User: A leucine lies amid this target's site, touched by both helices of a minibinder. The target is a TfoX C-terminal domain-containing protein from Planctomycetota.

Target: MLTWACVGESSMSSKIRMLRNIGPLSSRWLRDAGLIFVDQLRSLGPVAVYQLLQSKGYPVSRNLLWALAAGLQDRDWRELTLDEKSQLEKQLLE

Starting binder: PSERQKEILARLRRRGLRVVVRHADRLDDIERRGGSISEAQRERGMYETAIAIHAAIRAAERELNQ

The predicted pose of the binder on its target:
Amino acid sequence: MLTWACVGESSMSSKIRMLRNIGPLSSRWLRDAGLIFVDQLRSLGPVAVYQLLQSKGYPVSRNLLWALAAGLQDRDWRELTLDEKSQLEKQLLE
Amino acid sequence: PSERQKEILARLRRRGLRVVVRHADRLDDIERRGGSISEAQRERGMYETAIAIHAAIRAAERELNQ
Repeated sequence: MLTWACVGESSMSSKIRMLRNIGPLSSRWLRDAGLIFVDQLRSLGPVAVYQLLQSKGYPVSRNLLWALAAGLQDRDWRELTLDEKSQLEKQLLE
Repeated sequence: PSERQKEILARLRRRGLRVVVRHADRLDDIERRGGSISEAQRERGMYETAIAIHAAIRAAERELNQ
């Protein structure tokens, strides 16, 4: 009988397709851009990920930006406050 | 001095993102033309490095803006 190897969540980054708020279409765009793991999105941050997809020609919307930012915090995108959205938009203009 | 530092970091962050995009495009090109496994692995490494550098610039920006 095979014993389960030690499996720690901290030793393997979650895949983007499992990230809260990210649907199949957005997940496909991210994979096509070379992004598979949530840690890559966390390293770039939601604004840079949005801009990367935009620069590759995907029809991104602000809802995707909210989904990325909230998903990385394990929150529903509808929970983002106006202040949080304003900060994200400020970063886009920087 | 602090305002100049913020502007310098913002410019570096924007340039860093352009480098990330460039490597994403190169990786896509390798896949389209059927490039070698070695070529793809090298480009993947540069893509990951570009992402890390952009993240470091972002971290420096957050620290300066506190």

Advisor: That leucine is the target's L44. All structures here are computer models, and binding effects are predicted from them, not measured. Each trial modifies the parent, the best design so far.

User: Say we put R14L and A24V into the binder. Gain, loss or no change?

Advisor: A large predicted loss. In helix 1, R14 hydrogen-bonds to the backbone of the target's E94, which a leucine side chain cannot do, while A24 only grazes the target. The variant has no reliable pose, leaving the cause uncertain.

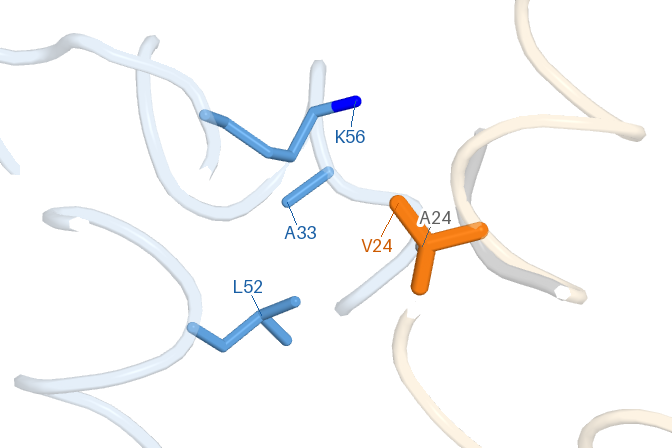
A24V overlaid on the parent's pose near target A33, L52 and K56, with the old side chain gray, the new orange and the target blue. Here and below, any dashes link polar atoms that lie close in one sampled model; the text counts only contacts that most of the models share.

User: How does affinity compare with L17F and A55G?

Advisor: Predicted affinity is much higher. In helix 1, F17 keeps leucine's contacts with the target's A48 and Q51 and also reaches L52. In helix 2, G55 makes a backbone hydrogen bond with the target's S43, perhaps because glycine allows a closer approach. Either could help, and both carry forward.

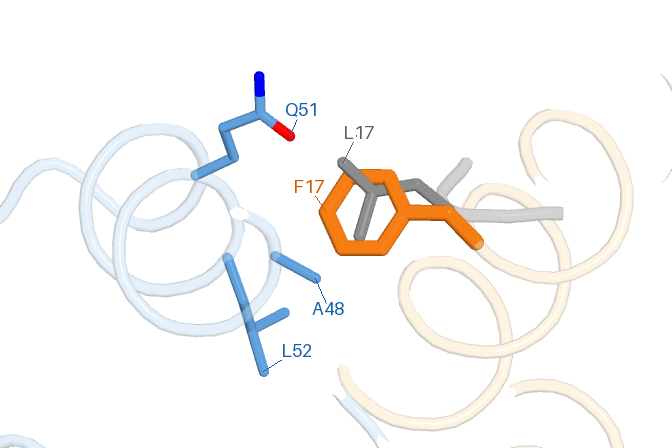
L17F beside target A48, Q51 and L52.

User: Does the binder attach better after R13Y and D28E?

Advisor: No, far less well in the prediction, with no dependable pose. The parent's R13 and D28 form salt bridges with the target's E94 and K56, respectively. Tyrosine gives up the charge while glutamate keeps it, so R13Y is the likelier suspect.

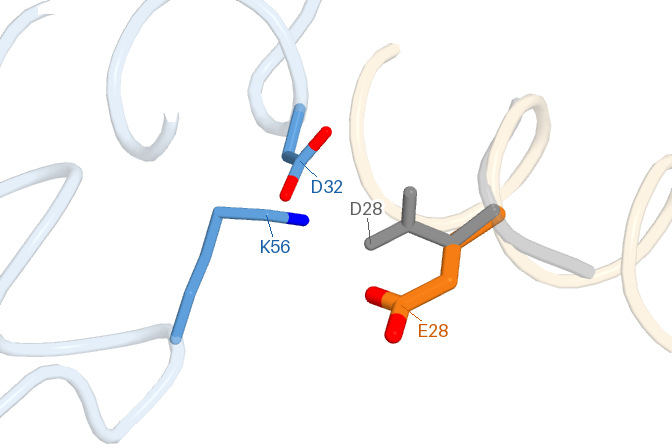
D28E overlaid on the parent's pose near target D32 and K56.

User: Tell me what E48M with R58K does to affinity.

Advisor: It sharply lowers predicted affinity. M48 rests against the target's Q40, and K58 hydrogen-bonds to the backbone of its L44 instead of R42. The binder shifts, and its H54 and G55 lose their bonds to target S43, possibly outweighing the new contact.

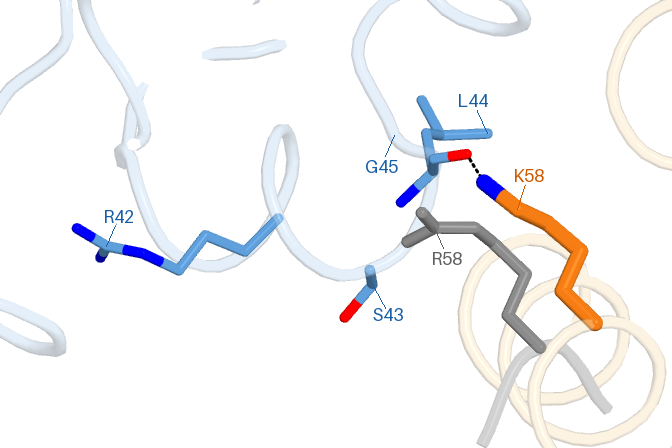
R58K beside target R42, S43, L44 and G45.

User: Do F17L and I51M leave the target bound more firmly?

Advisor: No, much less firmly, the models suggest. The pose changes: L17 only brushes the target's L52, and M51 meets its D39 and Q40 where isoleucine touched Q40 and L44. Both helices thus give up hydrophobic contact.

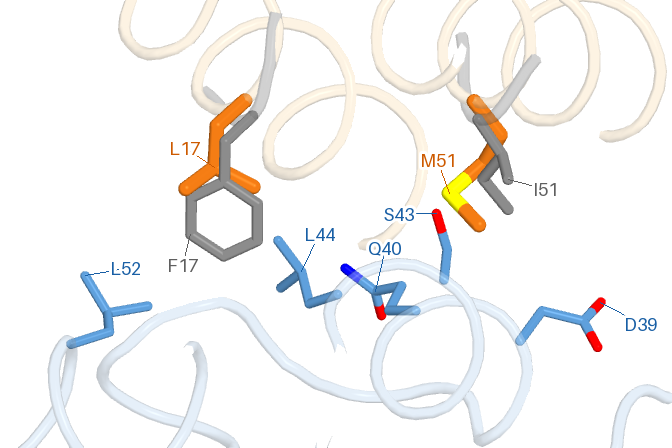
I51M and F17L near target D39, Q40, S43, L44 and L52, with the old binder overlaid on the new pose.

User: Is V20F with H54T a gain or a loss?

Advisor: A large computed loss, without a settled pose. The parent's V20 and H54 both lean on the target's L44, and H54 bonds to the backbone of S43. Phenylalanine may crowd this spot, or threonine may fall short.

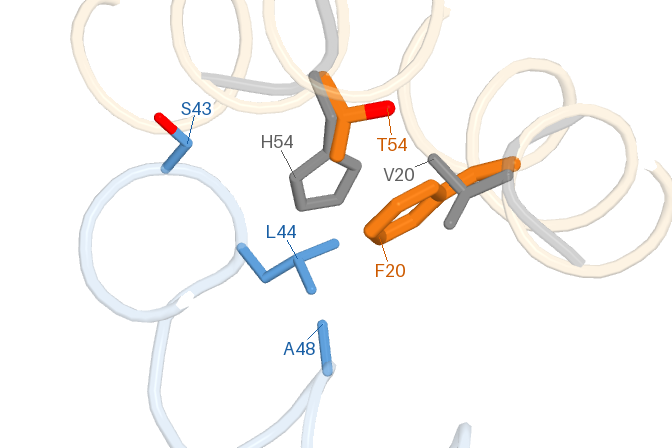
V20F and H54T overlaid on the parent's pose near target S43, L44 and A48.

User: Where does affinity stand with F17L and H54K?

Advisor: Far below the parent's, by prediction, and the binder's placement is uncertain. The replacements remove the rings touching the target's L52 and L44, and flexible, charged lysine is probably a poor cover for leucine.

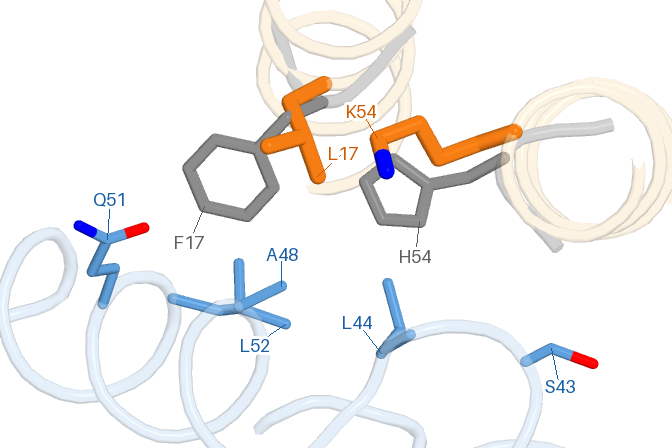
F17L and H54K overlaid on the parent's pose near target S43, L44, A48, Q51 and L52.

User: Do A24L and D25E improve attachment?

Advisor: No, modelled attachment is far worse, with no trustworthy pose. These helix 1 positions only skim the target around K56. Larger side chains may not fit, though such light contacts explain little.

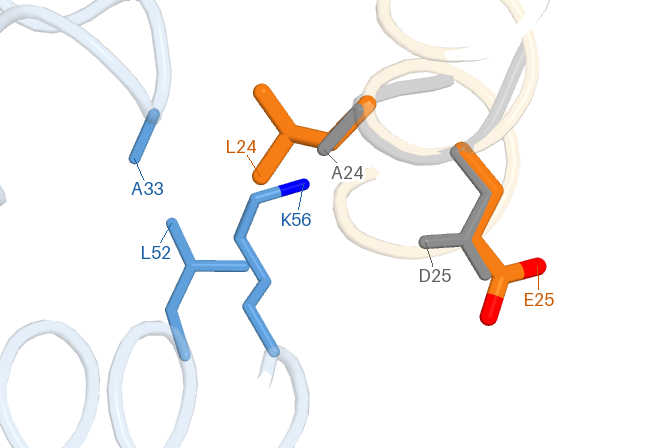
A24L and D25E overlaid on the parent's pose near target A33, L52 and K56.

User: What do V21M and R44H do?

Advisor: They greatly lower expected affinity. M21 grazes the target's L52 and S55, as valine does. The binder's H44 trades arginine's hydrogen bond to the backbone of target G34 for contact with W4. That lost bond may matter, despite new contacts elsewhere.

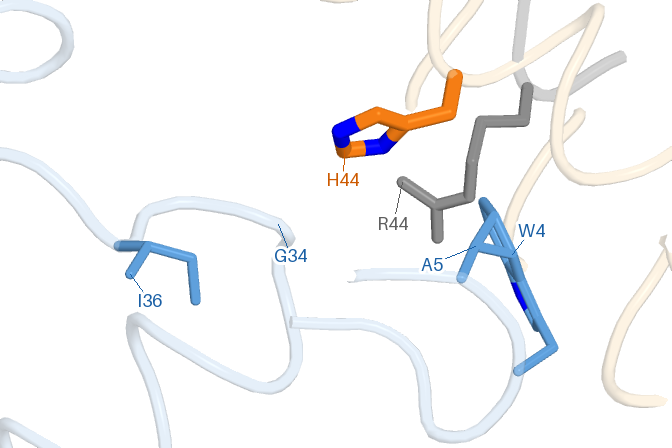
R44H beside target W4, A5, G34 and I36.

User: Is the hold firmer with D28E and E48N?

Advisor: Yes, it is predicted to be firmer. E28 keeps the salt bridge to the target's K56, and N48 hydrogen-bonds to its Q40, which glutamate hardly reaches. The binder's V21 gains contact with target L52, while H54 loses its backbone bond. Both replacements enter the parent, which also suggests R13Y caused the earlier loss.

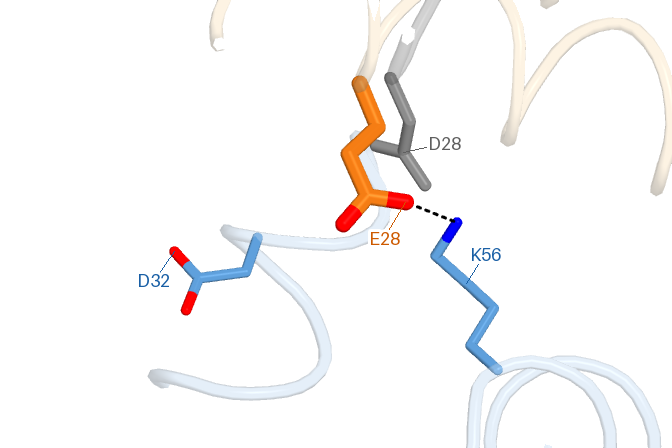
D28E beside target D32 and K56.

User: Suppose we add A24S and L27I. Gain or loss?

Advisor: A large predicted loss, and no convincing pose. The parent's A24 and L27 lie lightly against the target near A33 and G34. Serine and isoleucine are less favorable in helices, but the contacts offer no clear explanation.

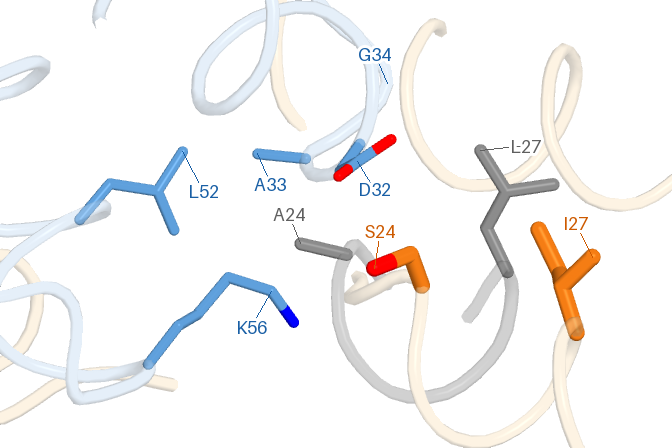
A24S and L27I overlaid on the parent's pose near target D32, A33, G34, L52 and K56.

User: How would a version with L27M and R58I compare?

Advisor: Its computed affinity is much lower. M27 still skims the target's G34. The parent's R58 hydrogen-bonds to the backbone of target R42, S43 and L44, which isoleucine's side chain cannot do. The pose shifts, plausibly because that anchor is gone.

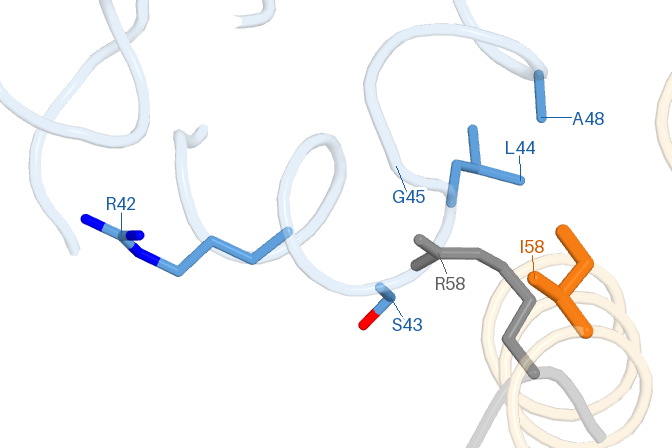
R58I beside target R42, S43, L44, G45 and A48.

User: Does it attach better with V20Y and L27V?

Advisor: No, it is predicted to attach far less well, and no pose is reliable. V20 nestles against the target's L44, where a ring may be too bulky, as with V20F. L27 hardly meets the target, but its replacement could contribute.

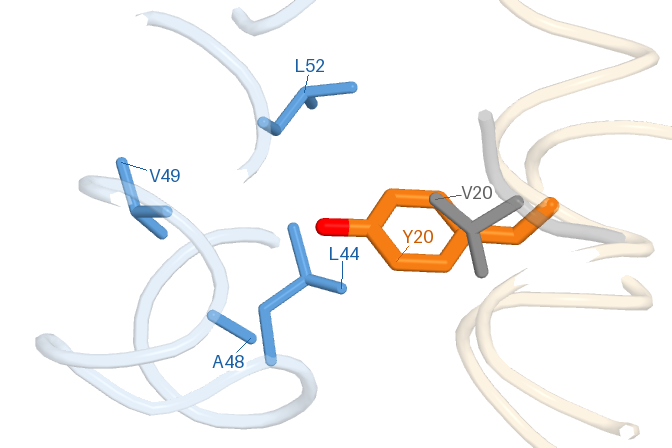
V20Y overlaid on the parent's pose near target L44, A48, V49 and L52.

User: What happens to affinity with N48A and H54K?

Advisor: Predicted affinity falls steeply, and the pose is unresolved. Alanine cannot keep the hydrogen bond to the target's Q40, and lysine again displaces the ring beside its L44. Either could be responsible.

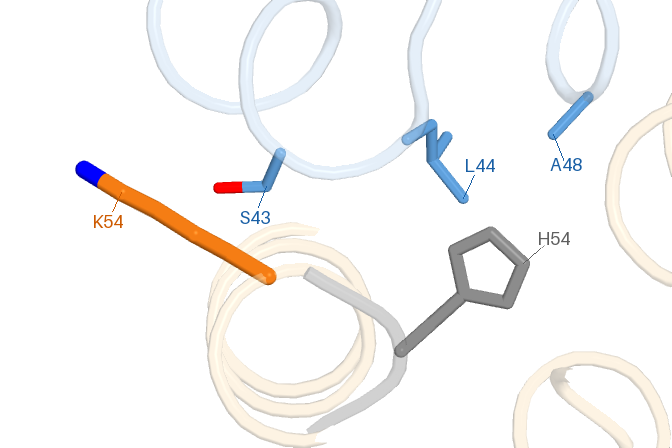
H54K overlaid on the parent's pose near target S43, L44 and A48.

User: Is the target held more firmly with Q5E and H54F?

Advisor: Yes, more firmly in the models. F54 keeps histidine's contact with the target's L44 and extends to A48, a nonpolar surface suited to phenylalanine. Binder position 5 makes no lasting target contact either way, so H54F is the likelier cause. Both carry forward.

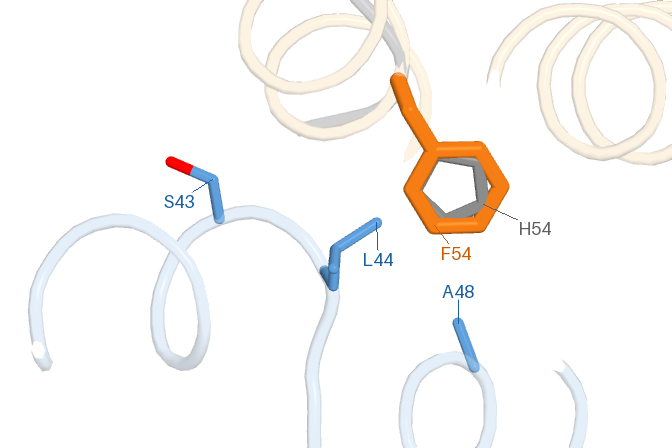
H54F beside target S43, L44 and A48.

User: Would F17L with N48K be a gain or a loss?

Advisor: A predicted loss. L17 keeps the target's Q51 but lets go of A48 and L52. K48 finds no stable partner, and the binder's I51 also loses target Q40. Both patches thin out, so the blame may be shared.

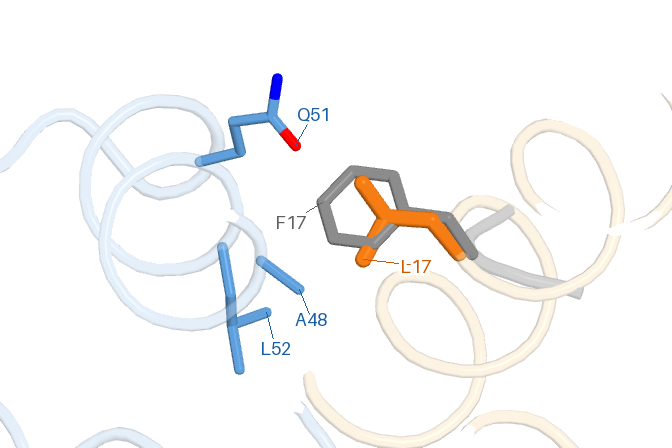
F17L beside target A48, Q51 and L52.

User: How does affinity compare after F17W and F54I?

Advisor: It is predicted to be much lower. In a different pose, W17 meets the target's L35, L44 and L52, leaving A48 and Q51, while I54 just brushes L44. Tryptophan may be too large, or isoleucine too short.

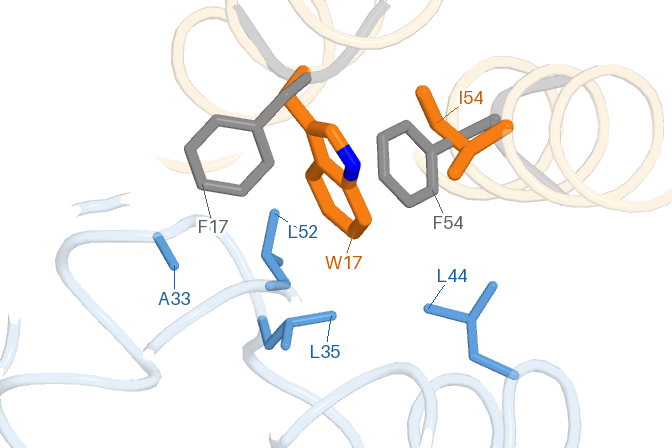
F17W and F54I near target A33, L35, L44 and L52, with the old binder overlaid on the new pose.

User: Do Y47L and I51L make it attach better?

Advisor: No, modelled attachment is much weaker. In helix 2, L51 preserves isoleucine's contacts with the target's Q40 and L44. L47 still touches target G34 but loses L35 and tyrosine's hydrogen bond to the A33 backbone, making Y47L the more probable cause.

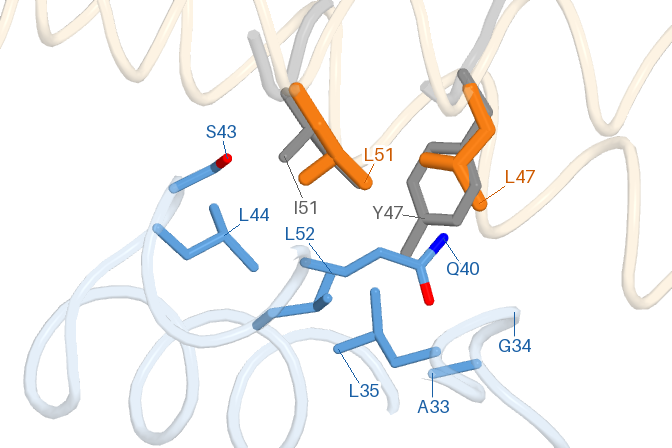
I51L and Y47L beside target A33, G34, L35, Q40, S43, L44 and L52.

User: Which design is best overall?

Advisor: The one with Q5E, L17F, D28E, E48N, H54F and A55G. It is predicted to bind far better than the start, with a confidently modelled interface.

Final binder: PSEREKEILARLRRRGFRVVVRHADRLEDIERRGGSISEAQRERGMYNTAIAIFGAIRAAERELNQ

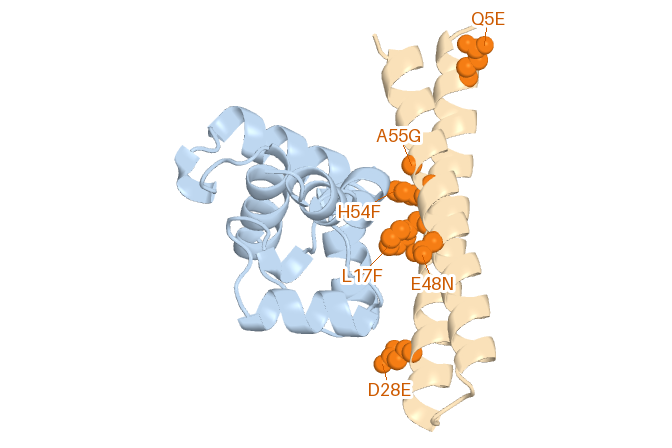
The final complex, with the target pale blue, the binder pale orange and side chains differing from the start as orange spheres.

User: What does this target want from a binder?

Advisor: The predictions favor nonpolar cover over the target's L44, A48 and L52, supplied by phenylalanines at binder positions 17 and 54 and compact V20, V21 and I51. G55 accompanies the gain with F17.

Around that core, they favor binder R58 and Y47 bonding to the target's backbone, N48 bonding to its Q40, and acidic D25 and E28 facing its K56.

Because replacements come in pairs, individual effects remain inferences. Still, the predictions argue against leucine or tryptophan at binder position 17, rings at 20, lysine or short branched side chains at 54, and giving up Y47 or the arginines at 13, 14, 44 and 58. Even the light contacts at 24 and 27 fare poorly in every variant that alters them.